Design review of a minibinder against ribosomal protein bS18 alanine N-acetyltransferase

Target, the gammaproteobacterial enzyme: METQHDHSQHLCVVSSPLMLRPMTENDLGTVIEIEHAAYPFPWTMGMFRDCLRIGYCCRVLEESKRGGDLVGYGIISIGGGEAQLLNLCIRKERRNQGIARRLLADLIDTAKERDADSMFLEVRPSNHAARELYQHMGFNEVGIRPAYYPVKKGGKKGSEDALILALAL

Starting binder, 67 residues: SALEEAVRAYKKYRDDPGDPEIEREFDRARLRAYRETREELRRNGLDPDKELPGPIHVTRLIFALAN

The two are predicted to dock like this:
Amino acid sequence: METQHDHSQHLCVVSSPLMLRPMTENDLGTVIEIEHAAYPFPWTMGMFRDCLRIGYCCRVLEESKRGGDLVGYGIISIGGGEAQLLNLCIRKERRNQGIARRLLADLIDTAKERDADSMFLEVRPSNHAARELYQHMGFNEVGIRPAYYPVKKGGKKGSEDALILALAL
Amino acid sequence: SALEEAVRAYKKYRDDPGDPEIEREFDRARLRAYRETREELRRNGLDPDKELPGPIHVTRLIFALAN
């Protein structure tokens, strides 16, 4: 009676008109706006600029229509057979649309193309959405950095461990 | 040390990340700590490009010491 349209493209027929491209210095004003809106403890403008100047893989996703608003960004460092995911951020309004997974998949592919054997990242134990994403992508927990992240709890300052996750490439 | 200065500057930035002067102070201190730590690695016979390839990587030390 009813035919379920269940082929690999039914969620991808309306591909987001997003383009992945290298981050440039001209992007940093918008990148910092997204960063500050997303995190209570954001990176500085200088930290992003440093990543560009040292030549890390810094990517942005932008809308390809109507002047290309930035949707998100990602940064990896690659060296010595290892990659590190340093930042992955999607504009709040565009989360939960598979965009983070798409950006991360591109960064992983880049790391493989550059002969990295593994990719590492740090994540707060309390960041359940990010942990689910990373677990879905095949990352496994391999360690902890004690008291790595700042937190504020009831007006008092404290800390949270960082989980160290790794993906074999 | 420059790393101790960077930790103190980070704590100010952590408390007030919207203040442009505090942000610049942290970035300057972070870069001084980066340069000093690379020099120390060289003096100890280590390869700074392997141990500390960019300024962002000194930030891990700063976070660990500040928190």

The site included the target's stretch from Phe41 to Tyr56, strand residues Gln84 and Glu122, and the region from Arg145 to Lys157. Binder helix 1 lay near Phe41 and Pro150, helix 2 ran past Thr44 and Asp50, and helix 3 reached from Trp43 toward Tyr148. All structures and binding outcomes here came from prediction, and none was measured. Each variant was built on, and compared with, the best design so far, called the incumbent.

With I56Q and F63Y together, predicted binding dropped. In helix 3, Ile56 had nestled against the target's Trp43, Met47 and Cys51, and Phe63 against its Tyr148. The variant could not be placed reliably on the target. A polar amide probably suited the greasy surroundings of Ile56 poorly, but neither change was tested alone.

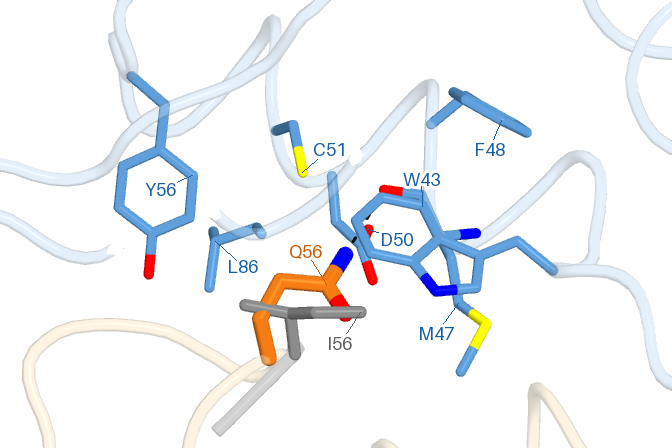
I56Q near target Trp43, Met47 and Cys51, with the old side chain gray, the new one orange and target residues blue. These views use one predicted model apiece and draw its polar contacts as dashes; only those that persist from model to model count as bonds in the text.

D27L seemed to hurt modelled binding badly. Asp27 of helix 2 had rested against target Thr44 and hydrogen-bonded to it and to the Gly46 backbone. Leucine is similar in size, but its side chain cannot accept hydrogen bonds, which may explain why no dependable complex emerged.

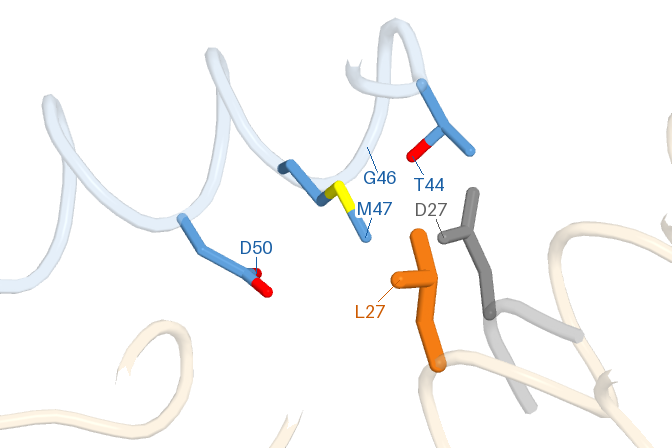
D27L beside target Thr44, Gly46, Met47 and Asp50.

The E23I variant was expected to bind less tightly than the incumbent. Glu23, also in helix 2, had touched target Thr44 and hydrogen-bonded to the Met45 backbone. Isoleucine kept the Thr44 contact but lost the bond, suggesting that nonpolar contact alone was a poor substitute.

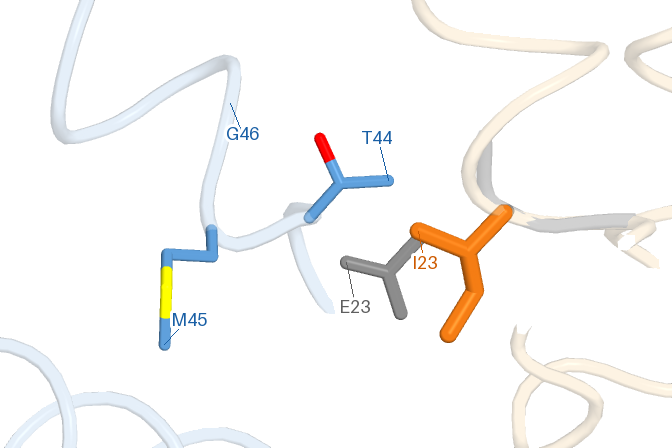
E23I beside target Thr44, Met45 and Gly46.

Given P17E and F26M, computed binding fell sharply. The binder's loop residue Pro17 had grazed target His36, Pro40 and Pro42, while Phe26 of helix 2 had leaned on Thr44. The variant's position on the target was uncertain. A looser loop or the loss of the aromatic ring could have been responsible.

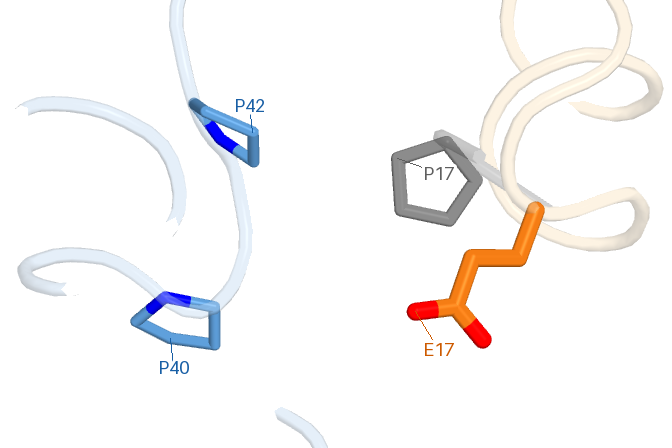
P17E near target Pro40 and Pro42.

F63Q appeared to help predicted binding, and this variant replaced the starting design as incumbent. Glutamine stayed against target Tyr148, as phenylalanine had, and added a hydrogen bond to it, plausibly a better match for a partly polar neighbour. Elsewhere, binder Arg60 settled against target Glu122, and binder Glu23 lost its bond to the Met45 backbone.

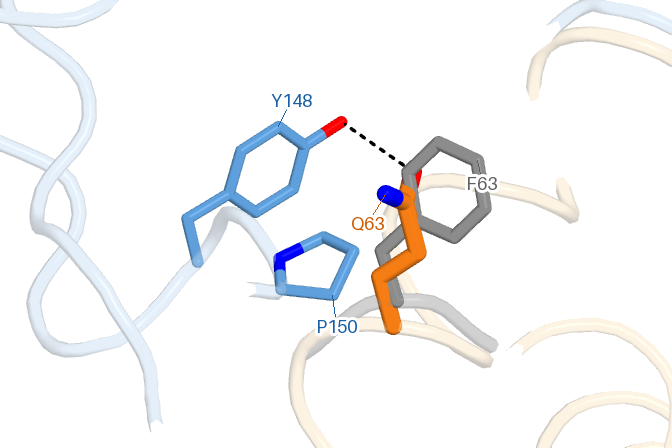
F63Q beside target Tyr148 and Pro150.

The T59M variant was predicted to bind more tightly than the incumbent and was carried forward. Thr59 of helix 3 had scarcely reached target Met47, whereas the longer, nonpolar methionine lay against it, a likely source of the gain. Binder Glu23 regained its backbone bond, Arg60 shifted its packing from target Glu122 to Arg145, and binder Gln63 lost its bond to the Tyr148 side chain.

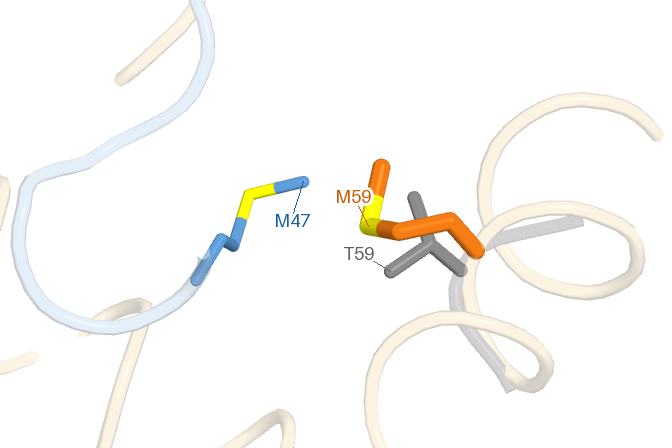
T59M beside target Met47.

With A64R, modelled binding stayed about level, so the incumbent stood. Neither alanine nor arginine made a lasting target contact from this helix 3 position. Binder Gln63 recovered its hydrogen bond to target Tyr148, without evident benefit.

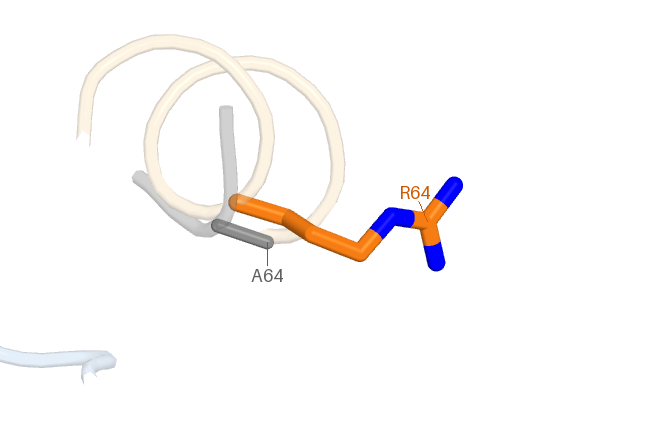
A64R, with no target residue near enough to be drawn.

N67W seemed to weaken computed binding and was not kept. The binder's terminal Asn67 had hydrogen-bonded to the backbone of target Tyr148. Tryptophan bonded to the Ala147 backbone instead and spread over Ala147, Gly158 and Ser159. These broader contacts did not explain the decline.

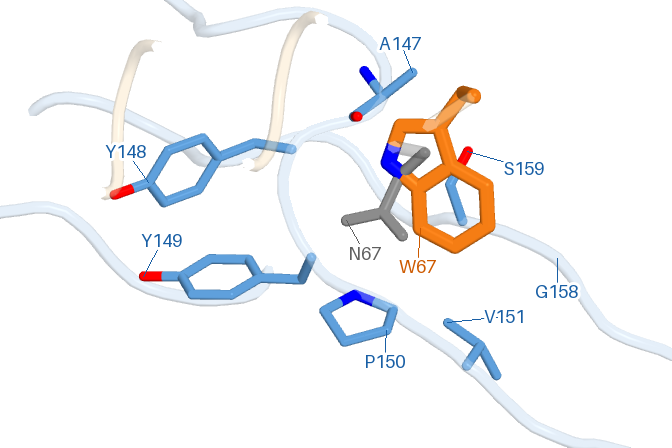
N67W among target Ala147, Tyr148, Gly158 and Ser159.

The M59F variant was expected to bind about as well as the incumbent, and methionine stayed. Both side chains covered target Met47, suggesting that either sizeable hydrophobic group could serve. Binder Gln63 picked up contact with target Pro150 while losing a hydrogen bond to the Tyr148 backbone.

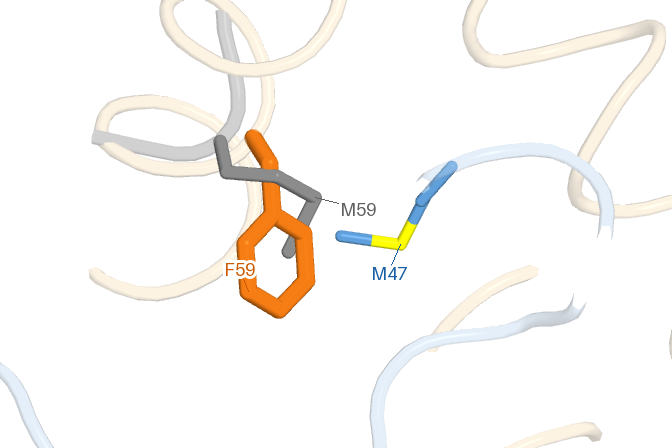
M59F beside target Met47.

With H57F, predicted binding rose, giving a new incumbent. His57 of helix 3 had touched and hydrogen-bonded to target Tyr56. Phenylalanine lay instead across the strand residues Ser77, Gln84 and Leu86, and binder Ile56 also reached Leu86. This packing apparently outweighed the loss of hydrogen bonds to Tyr56 from both the histidine and the backbone of binder Gly54.

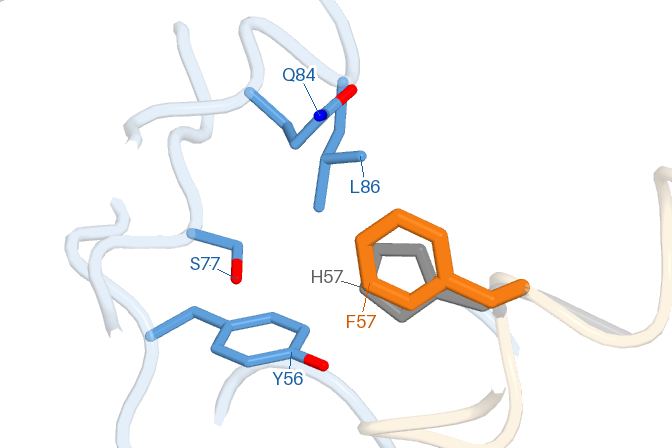
H57F among target Tyr56, Ser77, Gln84 and Leu86.

R14M with D27V appeared to damage modelled binding severely, leaving no trustworthy bound arrangement. Arg14 of helix 1 had rested on target Phe41 and Pro150, close to the like charge of Lys157. Methionine would remove that repulsion, but valine could not supply the hydrogen bonds from Asp27 to target Thr44 and Gly46. The result echoed D27L, although a cost from R14M could not be excluded.

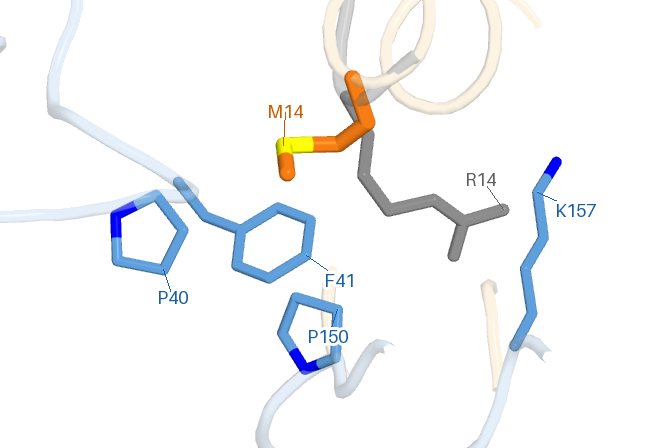
R14M, laid onto the earlier design's pose, near target Phe41, Pro150 and Lys157.

The variant with L31E and G54L was predicted to bind far less tightly than the incumbent. Leu31 of helix 2 had only brushed target Asp50; glutamate brought a like charge near it, though it also formed a salt bridge with target Arg53. In the binder's loop, Gly54 had skimmed target Ile54 and Tyr56, and leucine now pressed on Tyr56. Binder Asp15 and Gln63 gained hydrogen bonds, but Pro17, Glu23 and Phe26 lost contacts with target Pro42, Met45 and Thr44, respectively. Repulsion, added bulk in the loop, or both may have shifted the binder.

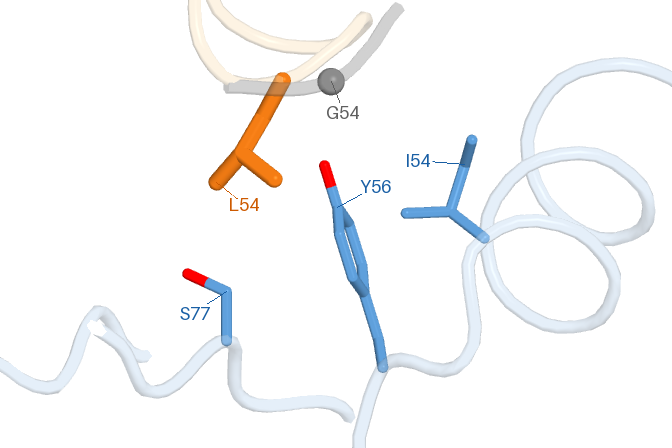
G54L near target Ile54, Tyr56 and Ser77.

Given P20E and A64R together, computed binding rose, and both were kept. Position 20 in helix 2 had no stable target contact before or after. Arg64 came just within reach of target Pro146, and binder Asn67 lost contact with Pro150. The contacts did not account for the gain. A64R alone had been neutral in an earlier incumbent, which hinted at P20E or the combination, but P20E was never isolated.

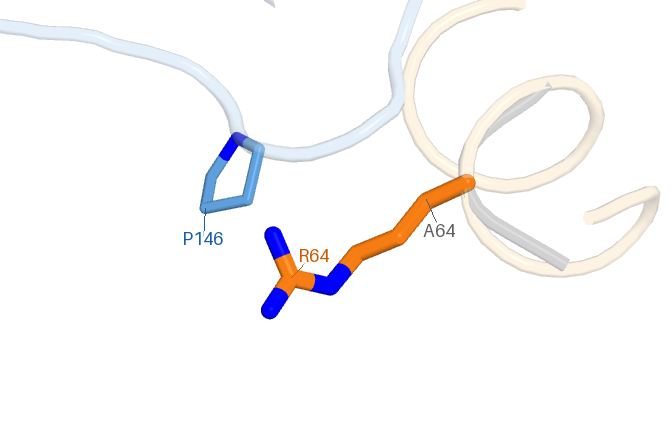
A64R near target Pro146.

F57Y seemed to matter little for predicted binding, so phenylalanine remained. Tyrosine kept the contact with target Gln84 and hydrogen-bonded to Ser77, but gave up packing against Ser77 and Leu86. The polar gain and the nonpolar loss may have roughly cancelled.

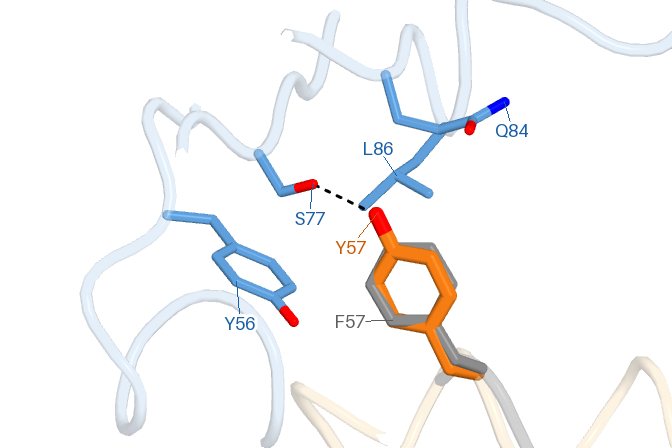
F57Y among target Tyr56, Ser77, Gln84 and Leu86.

The variant with L31E alone was expected to bind less tightly than the incumbent and was set aside. Leucine's faint contact with target Asp50 vanished, and glutamate found no steady partner. Binder Pro55, Ile56 and Asn67 gained contacts with target Ile54, Tyr56 and Pro150, respectively, so the contacts gave no clear cause. Extra negative charge in the neighbourhood of Asp50 was one possibility.

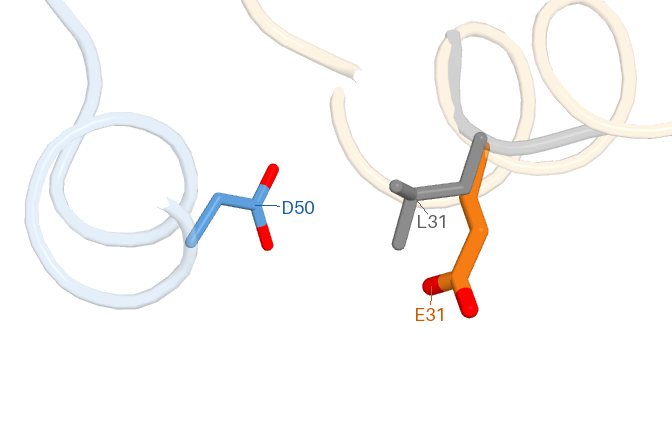
L31E near target Asp50.

With R30F, modelled binding dropped steeply, and the change was discarded. Arg30 of helix 2 had lain along target Met47 and formed a salt bridge with Asp50. Phenylalanine offers nonpolar surface but no charge, so losing that pairing probably contributed to the lack of a well-defined complex.

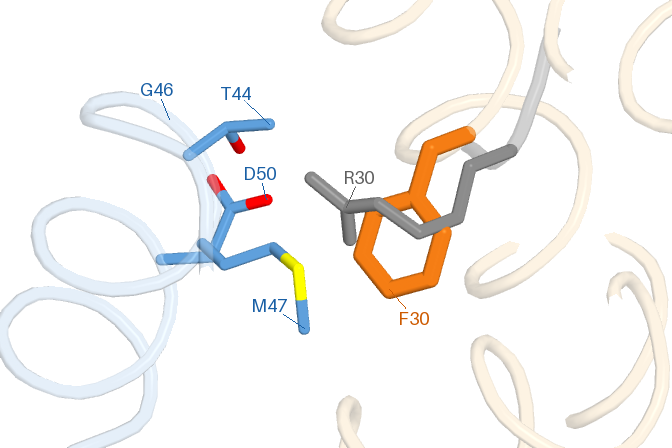
R30F near target Thr44, Gly46, Met47 and Asp50.

The best design overall carried P20E, H57F, T59M, F63Q and A64R, and was predicted to bind far better than the start: SALEEAVRAYKKYRDDPGDEEIEREFDRARLRAYRETREELRRNGLDPDKELPGPIFVMRLIQRLAN

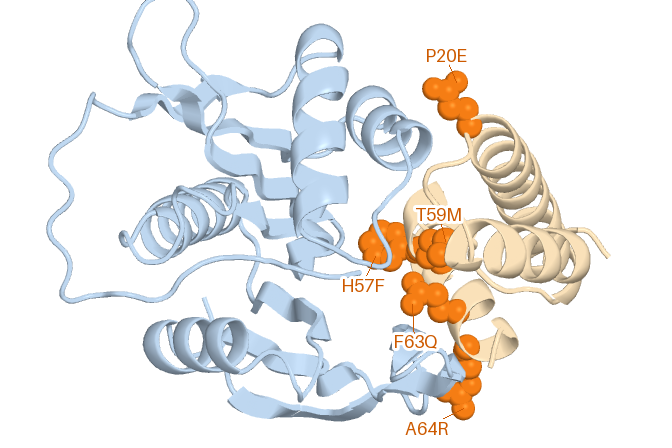
The whole final complex, with the target pale blue, the binder pale orange and side chains that differ from the start as orange spheres.

The predictions favored polar anchors on binder helix 2: Glu23 and Asp27 to accept hydrogen bonds around target Thr44 to Gly46, and Arg30 to pair with Asp50. On helix 3 they favored hydrophobic packing, with Ile56 against target Trp43, Met47 and Leu86, phenylalanine or tyrosine at 57 over the strands, and methionine or phenylalanine at 59 on Met47. Glutamine at 63 suited target Tyr148. Binder Arg60, bonded to target Gln84 and Glu122, and Asp15, paired with target Lys157, also sat in the interface but were never varied. Glu20 and Arg64 helped as a pair, for unclear reasons.

The predictions disfavored the hydrophobic replacements tried at binder positions 23, 27 and 30, along with glutamate at 31 and tryptophan at 67. Changes to Arg14, Pro17, Phe26, Gly54 and Ile56 were tried only in pairs that lowered predicted binding, so the case for preserving each was less certain.